The target is a DUF86 domain-containing protein from Nitrospirillum.

Target sequence: MMRRSVILRLGDLREILDGISGITAGTAYPEFAESWGLQRAVERSLEMVSAAVRQLPPDVKAAEPDIPWRQIAAMGQLLHPPDRRVATRVLWNSVLEHLPPLSDAIDRLIVREESR

Starting minibinder sequence: PNEGDRRGYRRILGLLEEARRLHAQGDPGNIPTKVALMEEAMATVRTMTDTRETRQLMSKLDDLVLLLQNPDADADIIMALIEVSIAFVEHELS

Structure prediction before any mutation:
Amino acid sequence: MMRRSVILRLGDLREILDGISGITAGTAYPEFAESWGLQRAVERSLEMVSAAVRQLPPDVKAAEPDIPWRQIAAMGQLLHPPDRRVATRVLWNSVLEHLPPLSDAIDRLIVREESR
Amino acid sequence: PNEGDRRGYRRILGLLEEARRLHAQGDPGNIPTKVALMEEAMATVRTMTDTRETRQLMSKLDDLVLLLQNPDADADIIMALIEVSIAFVEHELS
Repeated sequence: MMRRSVILRLGDLREILDGISGITAGTAYPEFAESWGLQRAVERSLEMVSAAVRQLPPDVKAAEPDIPWRQIAAMGQLLHPPDRRVATRVLWNSVLEHLPPLSDAIDRLIVREESR
Repeated sequence: PNEGDRRGYRRILGLLEEARRLHAQGDPGNIPTKVALMEEAMATVRTMTDTRETRQLMSKLDDLVLLLQNPDADADIIMALIEVSIAFVEHELS
């Protein structure tokens, strides 16, 4: 993957992550658990994040070794019929625990790729 | 699925159910056994008809092996992937 393509891919991922942050802002778990629409939006966004992460080059991901890249990539497999829906708590914890550090790492990677 | 593939799916289901049981114990000492169960499941898939469904199952099993070998992986995500894989196989057998 060429460097400019990597930068564009990172930017797309940043936009998806910003979208998730916006739609979940100010939401507590009970509200999320009762909202069919919010759950579906988060599920779709996680599928998009997972797909984008799978396409990032290994050397780009190696620059941020604390990010659980393989786990994030695998999360897309949890979200497809007929595989049944993931428990709402697992979906929520993925947003809280894994996406904010990923968002910060994507910002750092964009700067890094622009400097190379 | 044909009769041979149904036997394969039943074997894989048993391997996944044992992995789920071991994973629920929360003992890191069980990681090599869980990996071996998933690798045996992958070997079983390789004997089955090459279809979209068996390729999707192989992808899930491959991700399970990778996550089980990562000490920082979230145990709840691993369990969810085991359970989704069980549900996938049960659907193919239904």

All structures and binding effects described here were predicted, and none was measured.

## Round 1: Leu66→Lys

The binder edit Leu66→Lys was expected to reduce affinity sharply relative to the starting design, the first reference. In helix 3, Leu66 had rested against target Arg70, whereas the lysine variant could not be placed reliably. A positive charge beside arginine was probably repelled.

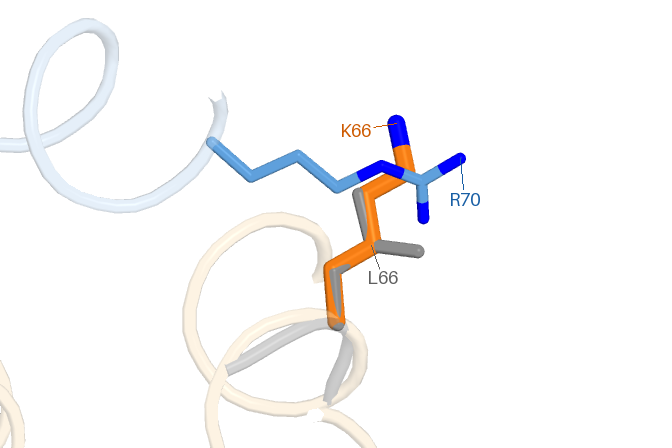
Leu66→Lys laid onto the reference pose near target Arg70, with the old side chain gray, the new one orange and target residues blue. Throughout, dashed lines are the polar contacts of just the one model drawn; the discussion ignores those that don't recur across predictions.

## Round 2: Asp74→Arg

With Asp74→Arg, predicted affinity decreased steeply. This binder loop residue had made a backbone hydrogen bond with target Gln71 and sat near the like charge of target Glu97. Reversing its charge might look attractive, but no dependable complex emerged, perhaps because the long arginine did not fit.

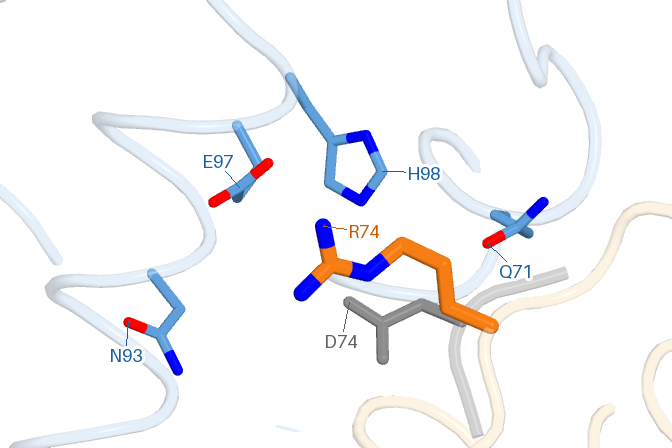
Asp74→Arg with target Gln71, Asn93, Glu97 and His98.

## Round 3: Ile77→Phe

Ile77→Phe, in helix 4, was expected to enhance affinity greatly, and the variant became the reference. Isoleucine had packed only against target Gln71; phenylalanine also reached target Ala74, Met75, Leu78 and Val90. The broad ring apparently covered a hydrophobic patch that isoleucine had left open. Nearby, binder Asp74 gained packing and a further hydrogen bond with target Gln71, and binder Asp76 met target Val90.

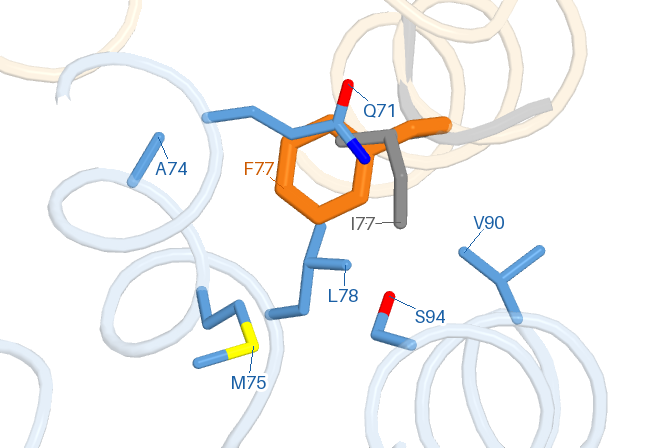
Ile77→Phe with target Gln71, Ala74, Met75, Leu78 and Val90.

## Round 4: His91→Val

His91→Val was expected to hurt binding badly. The helix 4 histidine had lain against Pro82 in a target loop, and with valine the binding mode became uncertain. A short, branched side chain may be a poor substitute for a flat ring against proline.

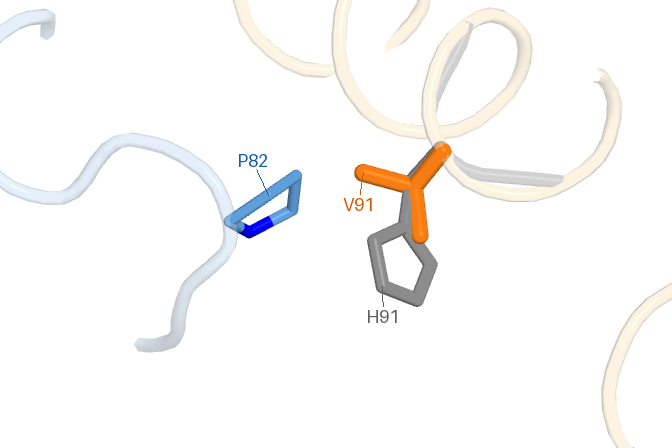
His91→Val laid onto the reference pose beside target Pro82.

## Round 5: Ser59→Asn

Predicted affinity decreased with Ser59→Asn. From helix 3, serine had hydrogen-bonded with target Gln77, including through the backbone. Asparagine only grazed that residue, and binder Asp76 lost contact with target Val90. Although also polar, asparagine was probably too long to preserve the bonding geometry.

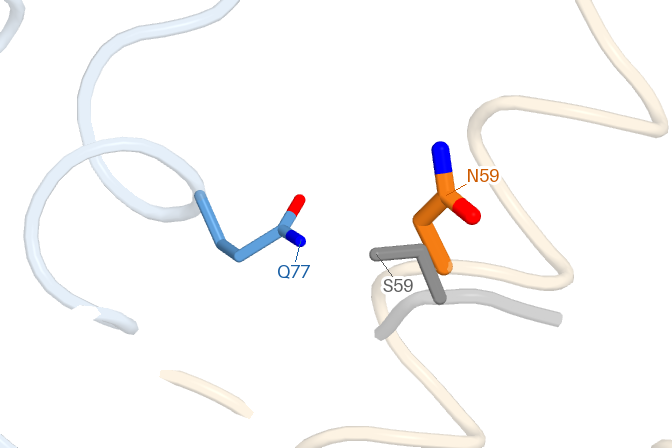
Ser59→Asn beside target Gln77.

## Round 6: Phe88→Val

Phe88→Val left predicted affinity about the same and was not kept. Either side chain at this helix 4 position merely brushed target Pro82, suggesting that the ring contributed little to the interface. Binder Asp76 again lost target Val90, here without evident cost.

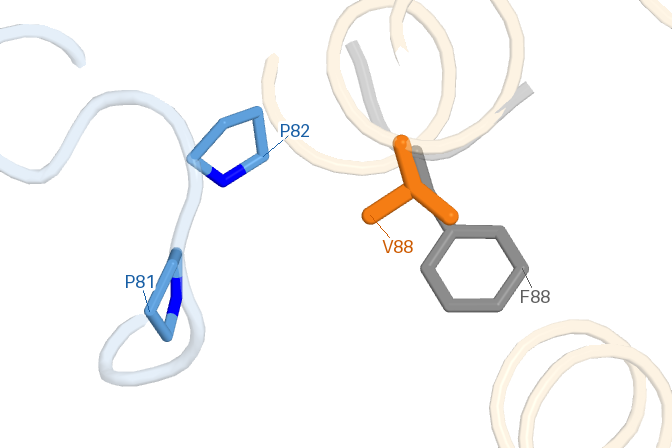
Phe88→Val near target Pro81 and Pro82.

## Round 7: Phe77→Glu

A large decrease in predicted affinity followed Phe77→Glu. The ring had covered the patch around target Met75, Leu78 and Val90, and glutamate yielded no trustworthy pose. Burying a carboxylate on such a nonpolar surface would likely strip away its water without supplying a partner.

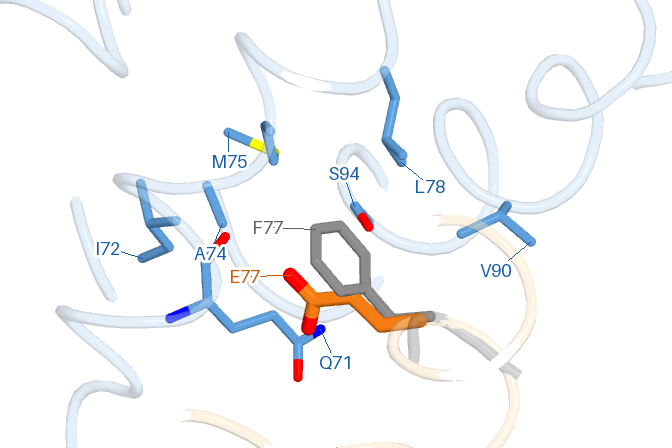
Phe77→Glu laid onto the reference pose among target Gln71, Ala74, Met75, Leu78 and Val90.

## Round 8: Asp63→Asn

Asp63→Asn, in helix 3, was expected to reduce affinity strongly. Asparagine kept the packing against target Ala74 and the hydrogen bond to target Gln77, but lost the salt bridge to target Arg54. Target Gln77 also lost its backbone hydrogen bond with binder Ser59 and its packing with binder Leu81, while binder Asp76 left target Val90. Since the side chain's shape hardly changed, the missing charge was the likeliest cause.

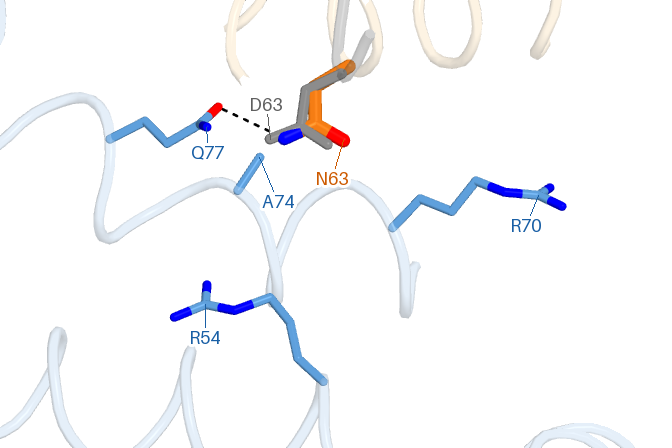
Asp63→Asn with target Arg54, Arg70, Ala74 and Gln77.

## Round 9: Phe77→Met

With Phe77→Met, predicted affinity decreased markedly. Methionine retained most of the ring's partners but missed target Val90, and binder Asp74 lost packing with target Gln71 and hydrogen bonds to target Gln71 and His98. Hydrophobicity alone seemed insufficient: the rigid ring may both span the patch and steady the neighboring binder loop.

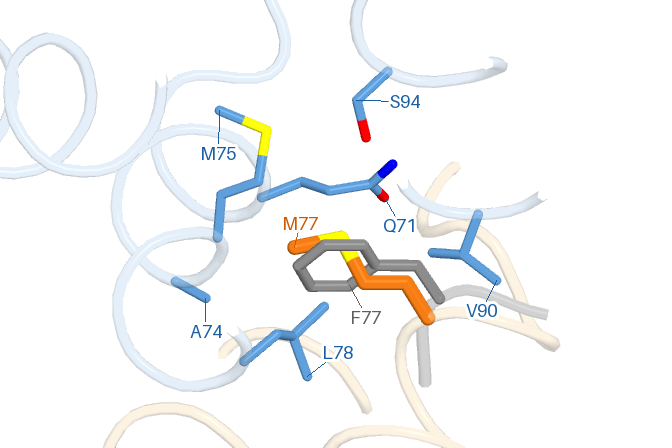
Phe77→Met with target Gln71, Ala74, Met75, Leu78 and Val90.

## Round 10: Glu83→Asp

Glu83→Asp was expected neither to help nor to hurt appreciably, so the reference stood. Both acids made only glancing contact from helix 4 with target Val86, and shortening the side chain apparently gave up little.

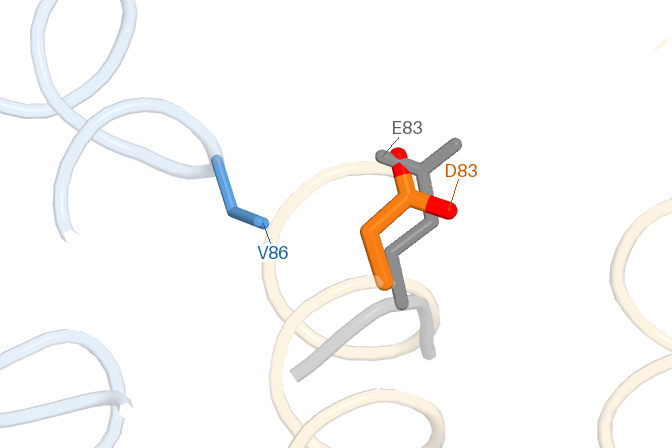
Glu83→Asp near target Val86.

## Round 11: Asp74→Phe

Asp74→Phe was expected to hurt binding severely. In the reference, the aspartate hydrogen-bonded to target Gln71 and His98; with phenylalanine, no convincing arrangement was found. The ring removed the like charge near target Glu97, but its bulk and lack of polar atoms probably outweighed that relief.

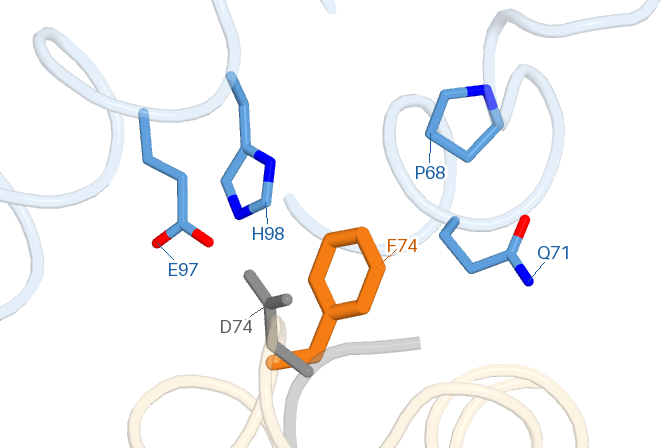
Asp74→Phe with target Pro68, Gln71, Glu97 and His98.

## Round 12: Asp63→Glu

Predicted affinity decreased greatly with Asp63→Glu. Aspartate had linked target Arg54 and Gln77, whereas the glutamate variant had no well-defined pose despite carrying the same charge. Together with round 8, this suggested that the site needed both a negative charge and a short reach.

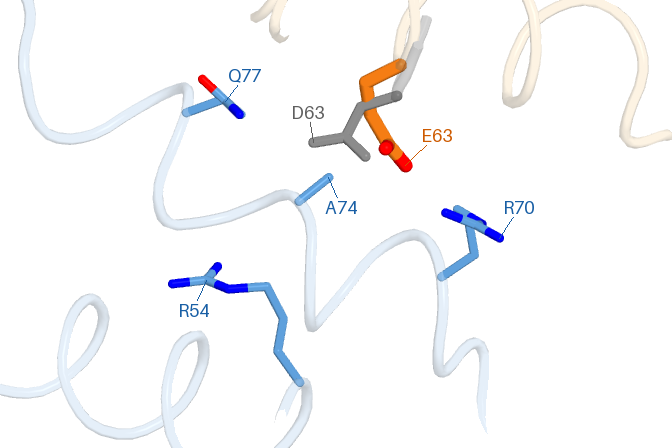
Asp63→Glu with target Arg54, Arg70, Ala74 and Gln77.

## Round 13: Ala80→Ile

Ala80→Ile, in helix 4, was expected to reduce affinity substantially. Isoleucine touched target Leu78 and Val90 just as alanine had, but binder Asp74 lost packing with target Gln71 and hydrogen bonds to target Gln71 and His98. The added bulk may have wedged the surfaces apart, so that the cost appeared away from the edit.

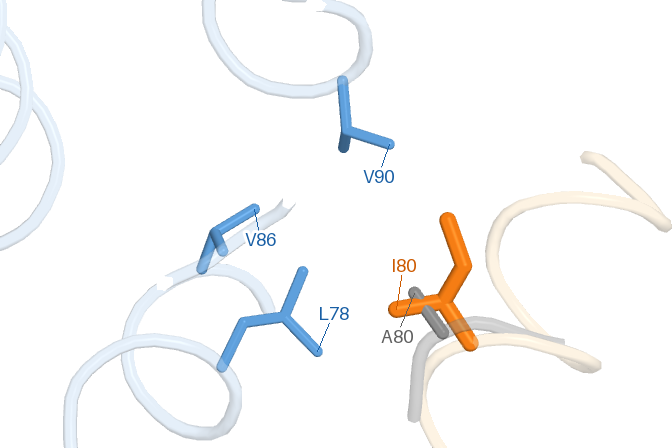
Ala80→Ile with target Leu78, Val86 and Val90.

## Round 14: Asp74→Asn

Asp74→Asn brought a large decrease in predicted affinity. Of the aspartate's contacts, only the backbone hydrogen bond with target Gln71 survived, and binder Asp76 slipped off target Val90. The carboxylate's bonds to target Gln71 and His98 seemed worth more than any repulsion from target Glu97.

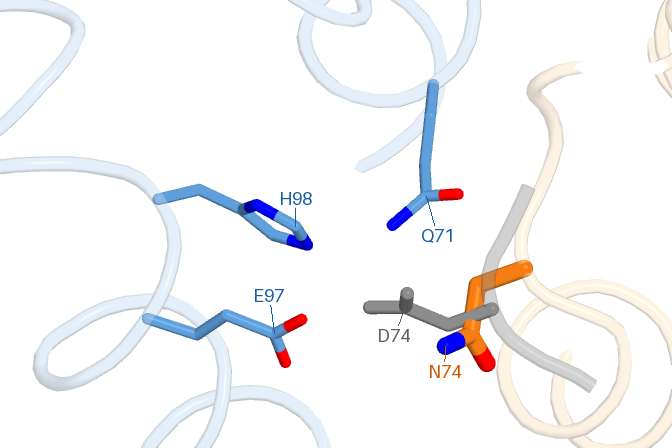
Asp74→Asn with target Gln71, Glu97 and His98.

## Round 15: Ala80→Pro

Ala80→Pro was expected to hurt binding greatly. Alanine had nestled against target Leu78 and Val90, while the proline variant could not be positioned with confidence. Proline lacks the backbone hydrogen needed for helical bonding and may have distorted helix 4.

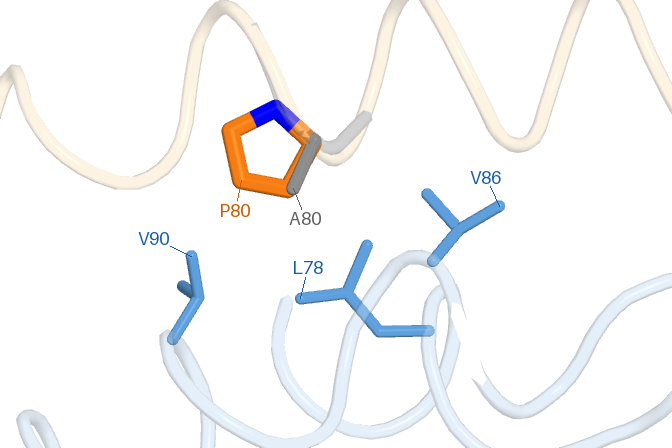
Ala80→Pro laid onto the reference pose near target Leu78, Val86 and Val90.

## Round 16: Leu66→Gly/Asn70→Asp/Glu83→Leu

Predicted affinity increased with Leu66→Gly/Asn70→Asp/Glu83→Leu, and all three edits entered the reference. Binder Gly66 gave up most of leucine's contact with target Arg70. In the binder loop, Asp70 lightly touched that arginine, where asparagine had had no consistent partner. Binder Leu83 packed against target Val86, which glutamate had only skimmed, while binder Asp76 lost target Val90.

The new hydrophobic contact and an acid near arginine could both have helped, but no edit was tested alone. The tolerance of glycine here suggested that round 1 had suffered more from adding lysine than from removing leucine.

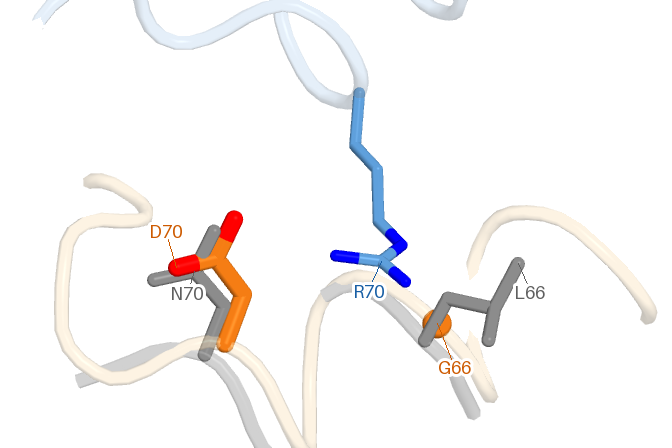
Leu66→Gly/Asn70→Asp near target Arg70.

## Round 17: Asp72→Leu

The loop edit Asp72→Leu was expected to enhance affinity and was carried into the reference. Aspartate had scarcely reached target Gln71, whereas leucine settled against Asp66 and Pro68 in a target loop. Binder Asp70 now packed against target Arg70, and binder Asp76 regained target Val90. Leucine plausibly offered the proline a nonpolar surface while removing a negative charge near the target's aspartate.

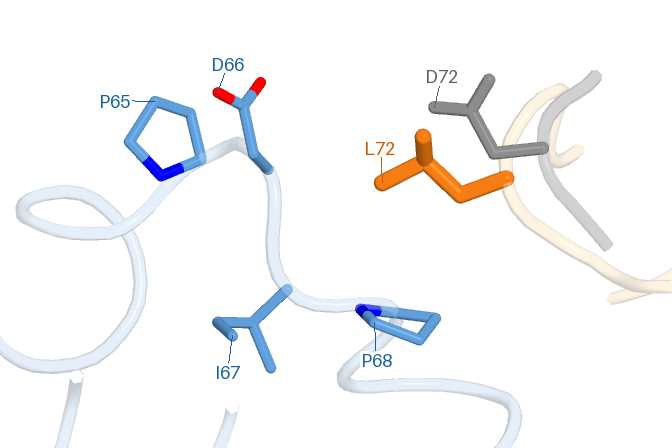
Asp72→Leu with target Pro65, Asp66, Ile67 and Pro68.

## Round 18: Asp74→Tyr/Asp76→His/Val84→Asp

Together, Asp74→Tyr/Asp76→His/Val84→Asp were expected to reduce affinity. Binder Tyr74 kept the backbone hydrogen bond with target Gln71, but traded the other contacts with target Gln71 and His98 for packing and a hydrogen bond with target Glu97. Binder His76 had no lasting contact, and binder Asp84 put a charge against target Leu78 in place of valine.

Target Val90 lost binder residues 76, 77 and 80, and binder Ser59 lost its backbone bond with target Gln77. Poorer coverage of the hydrophobic patch may explain the result, though the edits' effects could not be separated.

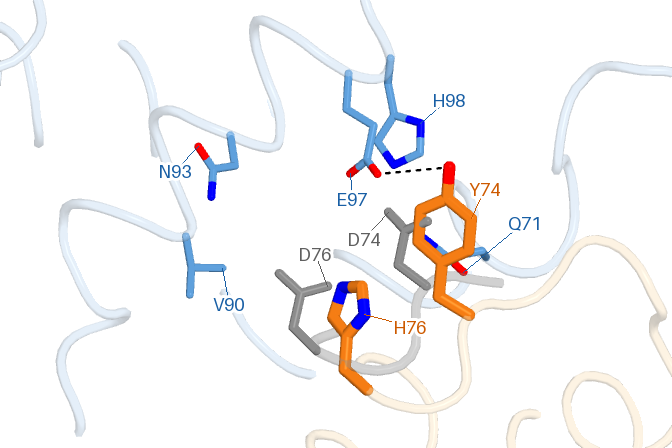
Asp74→Tyr/Asp76→His with target Gln71, Val90, Asn93, Glu97 and His98.

## Round 19: Leu67→Asp/Ala73→His/Asp74→His

With Leu67→Asp/Ala73→His/Asp74→His, predicted affinity decreased sharply. In helix 3, binder Leu67 had lain along target Arg70 and Gln71, while binder Ala73 had hardly met that glutamine. The variant gave no reliable complex to inspect. Losing leucine's packing or the hydrogen bonds of binder Asp74 were plausible causes, but no single edit could be blamed.

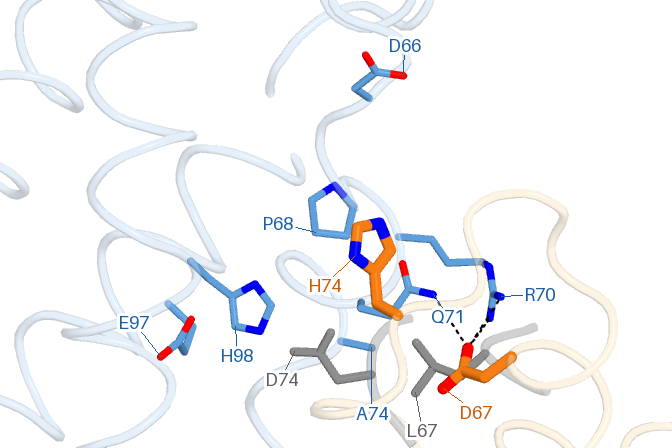
Leu67→Asp/Asp74→His with target Arg70, Gln71, Glu97 and His98.

## The final design

The best design was the reference from round 17, carrying Leu66→Gly/Asn70→Asp/Asp72→Leu/Ile77→Phe/Glu83→Leu. Its predicted affinity was far higher than that of the start, and its interface was modeled with confidence.

Final sequence: PNEGDRRGYRRILGLLEEARRLHAQGDPGNIPTKVALMEEAMATVRTMTDTRETRQLMSKLDDLVGLLQDPLADADFIMALILVSIAFVEHELS

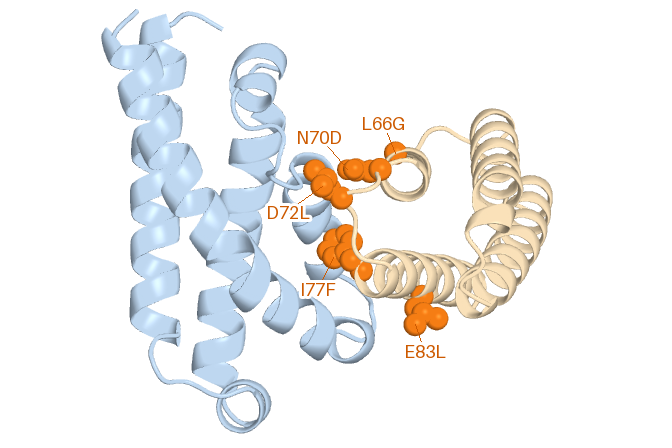
The final complex, with the target pale blue, the binder pale orange and side chains that differ from the start as orange spheres.

## What this target wants from a binder

The predictions favored an aromatic ring at binder position 77, spread over target Gln71, Ala74, Met75, Leu78 and Val90. Beside it, they favored a small alanine at position 80, with nonpolar binder Leu81 and Val84 also covering target Leu78.

Around this core, the preferred binder side chains were short and polar: Asp63 for target Arg54 and Gln77, Ser59 for target Gln77, and Asp74 for target Gln71 and His98. At the edges, the predictions favored binder Leu72 against target Pro68 and, as a group, binder Gly66, Asp70 and Leu83. Binder Leu67 stayed against target Arg70 and Gln71. Histidine was preferred to valine at binder position 91, although the final contacts did not explain why.

The changes to avoid in the binder, by these predictions, were a positive charge facing target Arg70, an acid on the hydrophobic patch, and bulk or proline at position 80. Even conservative replacements of binder Ser59, Asp63 or Asp74 were expected to reduce affinity.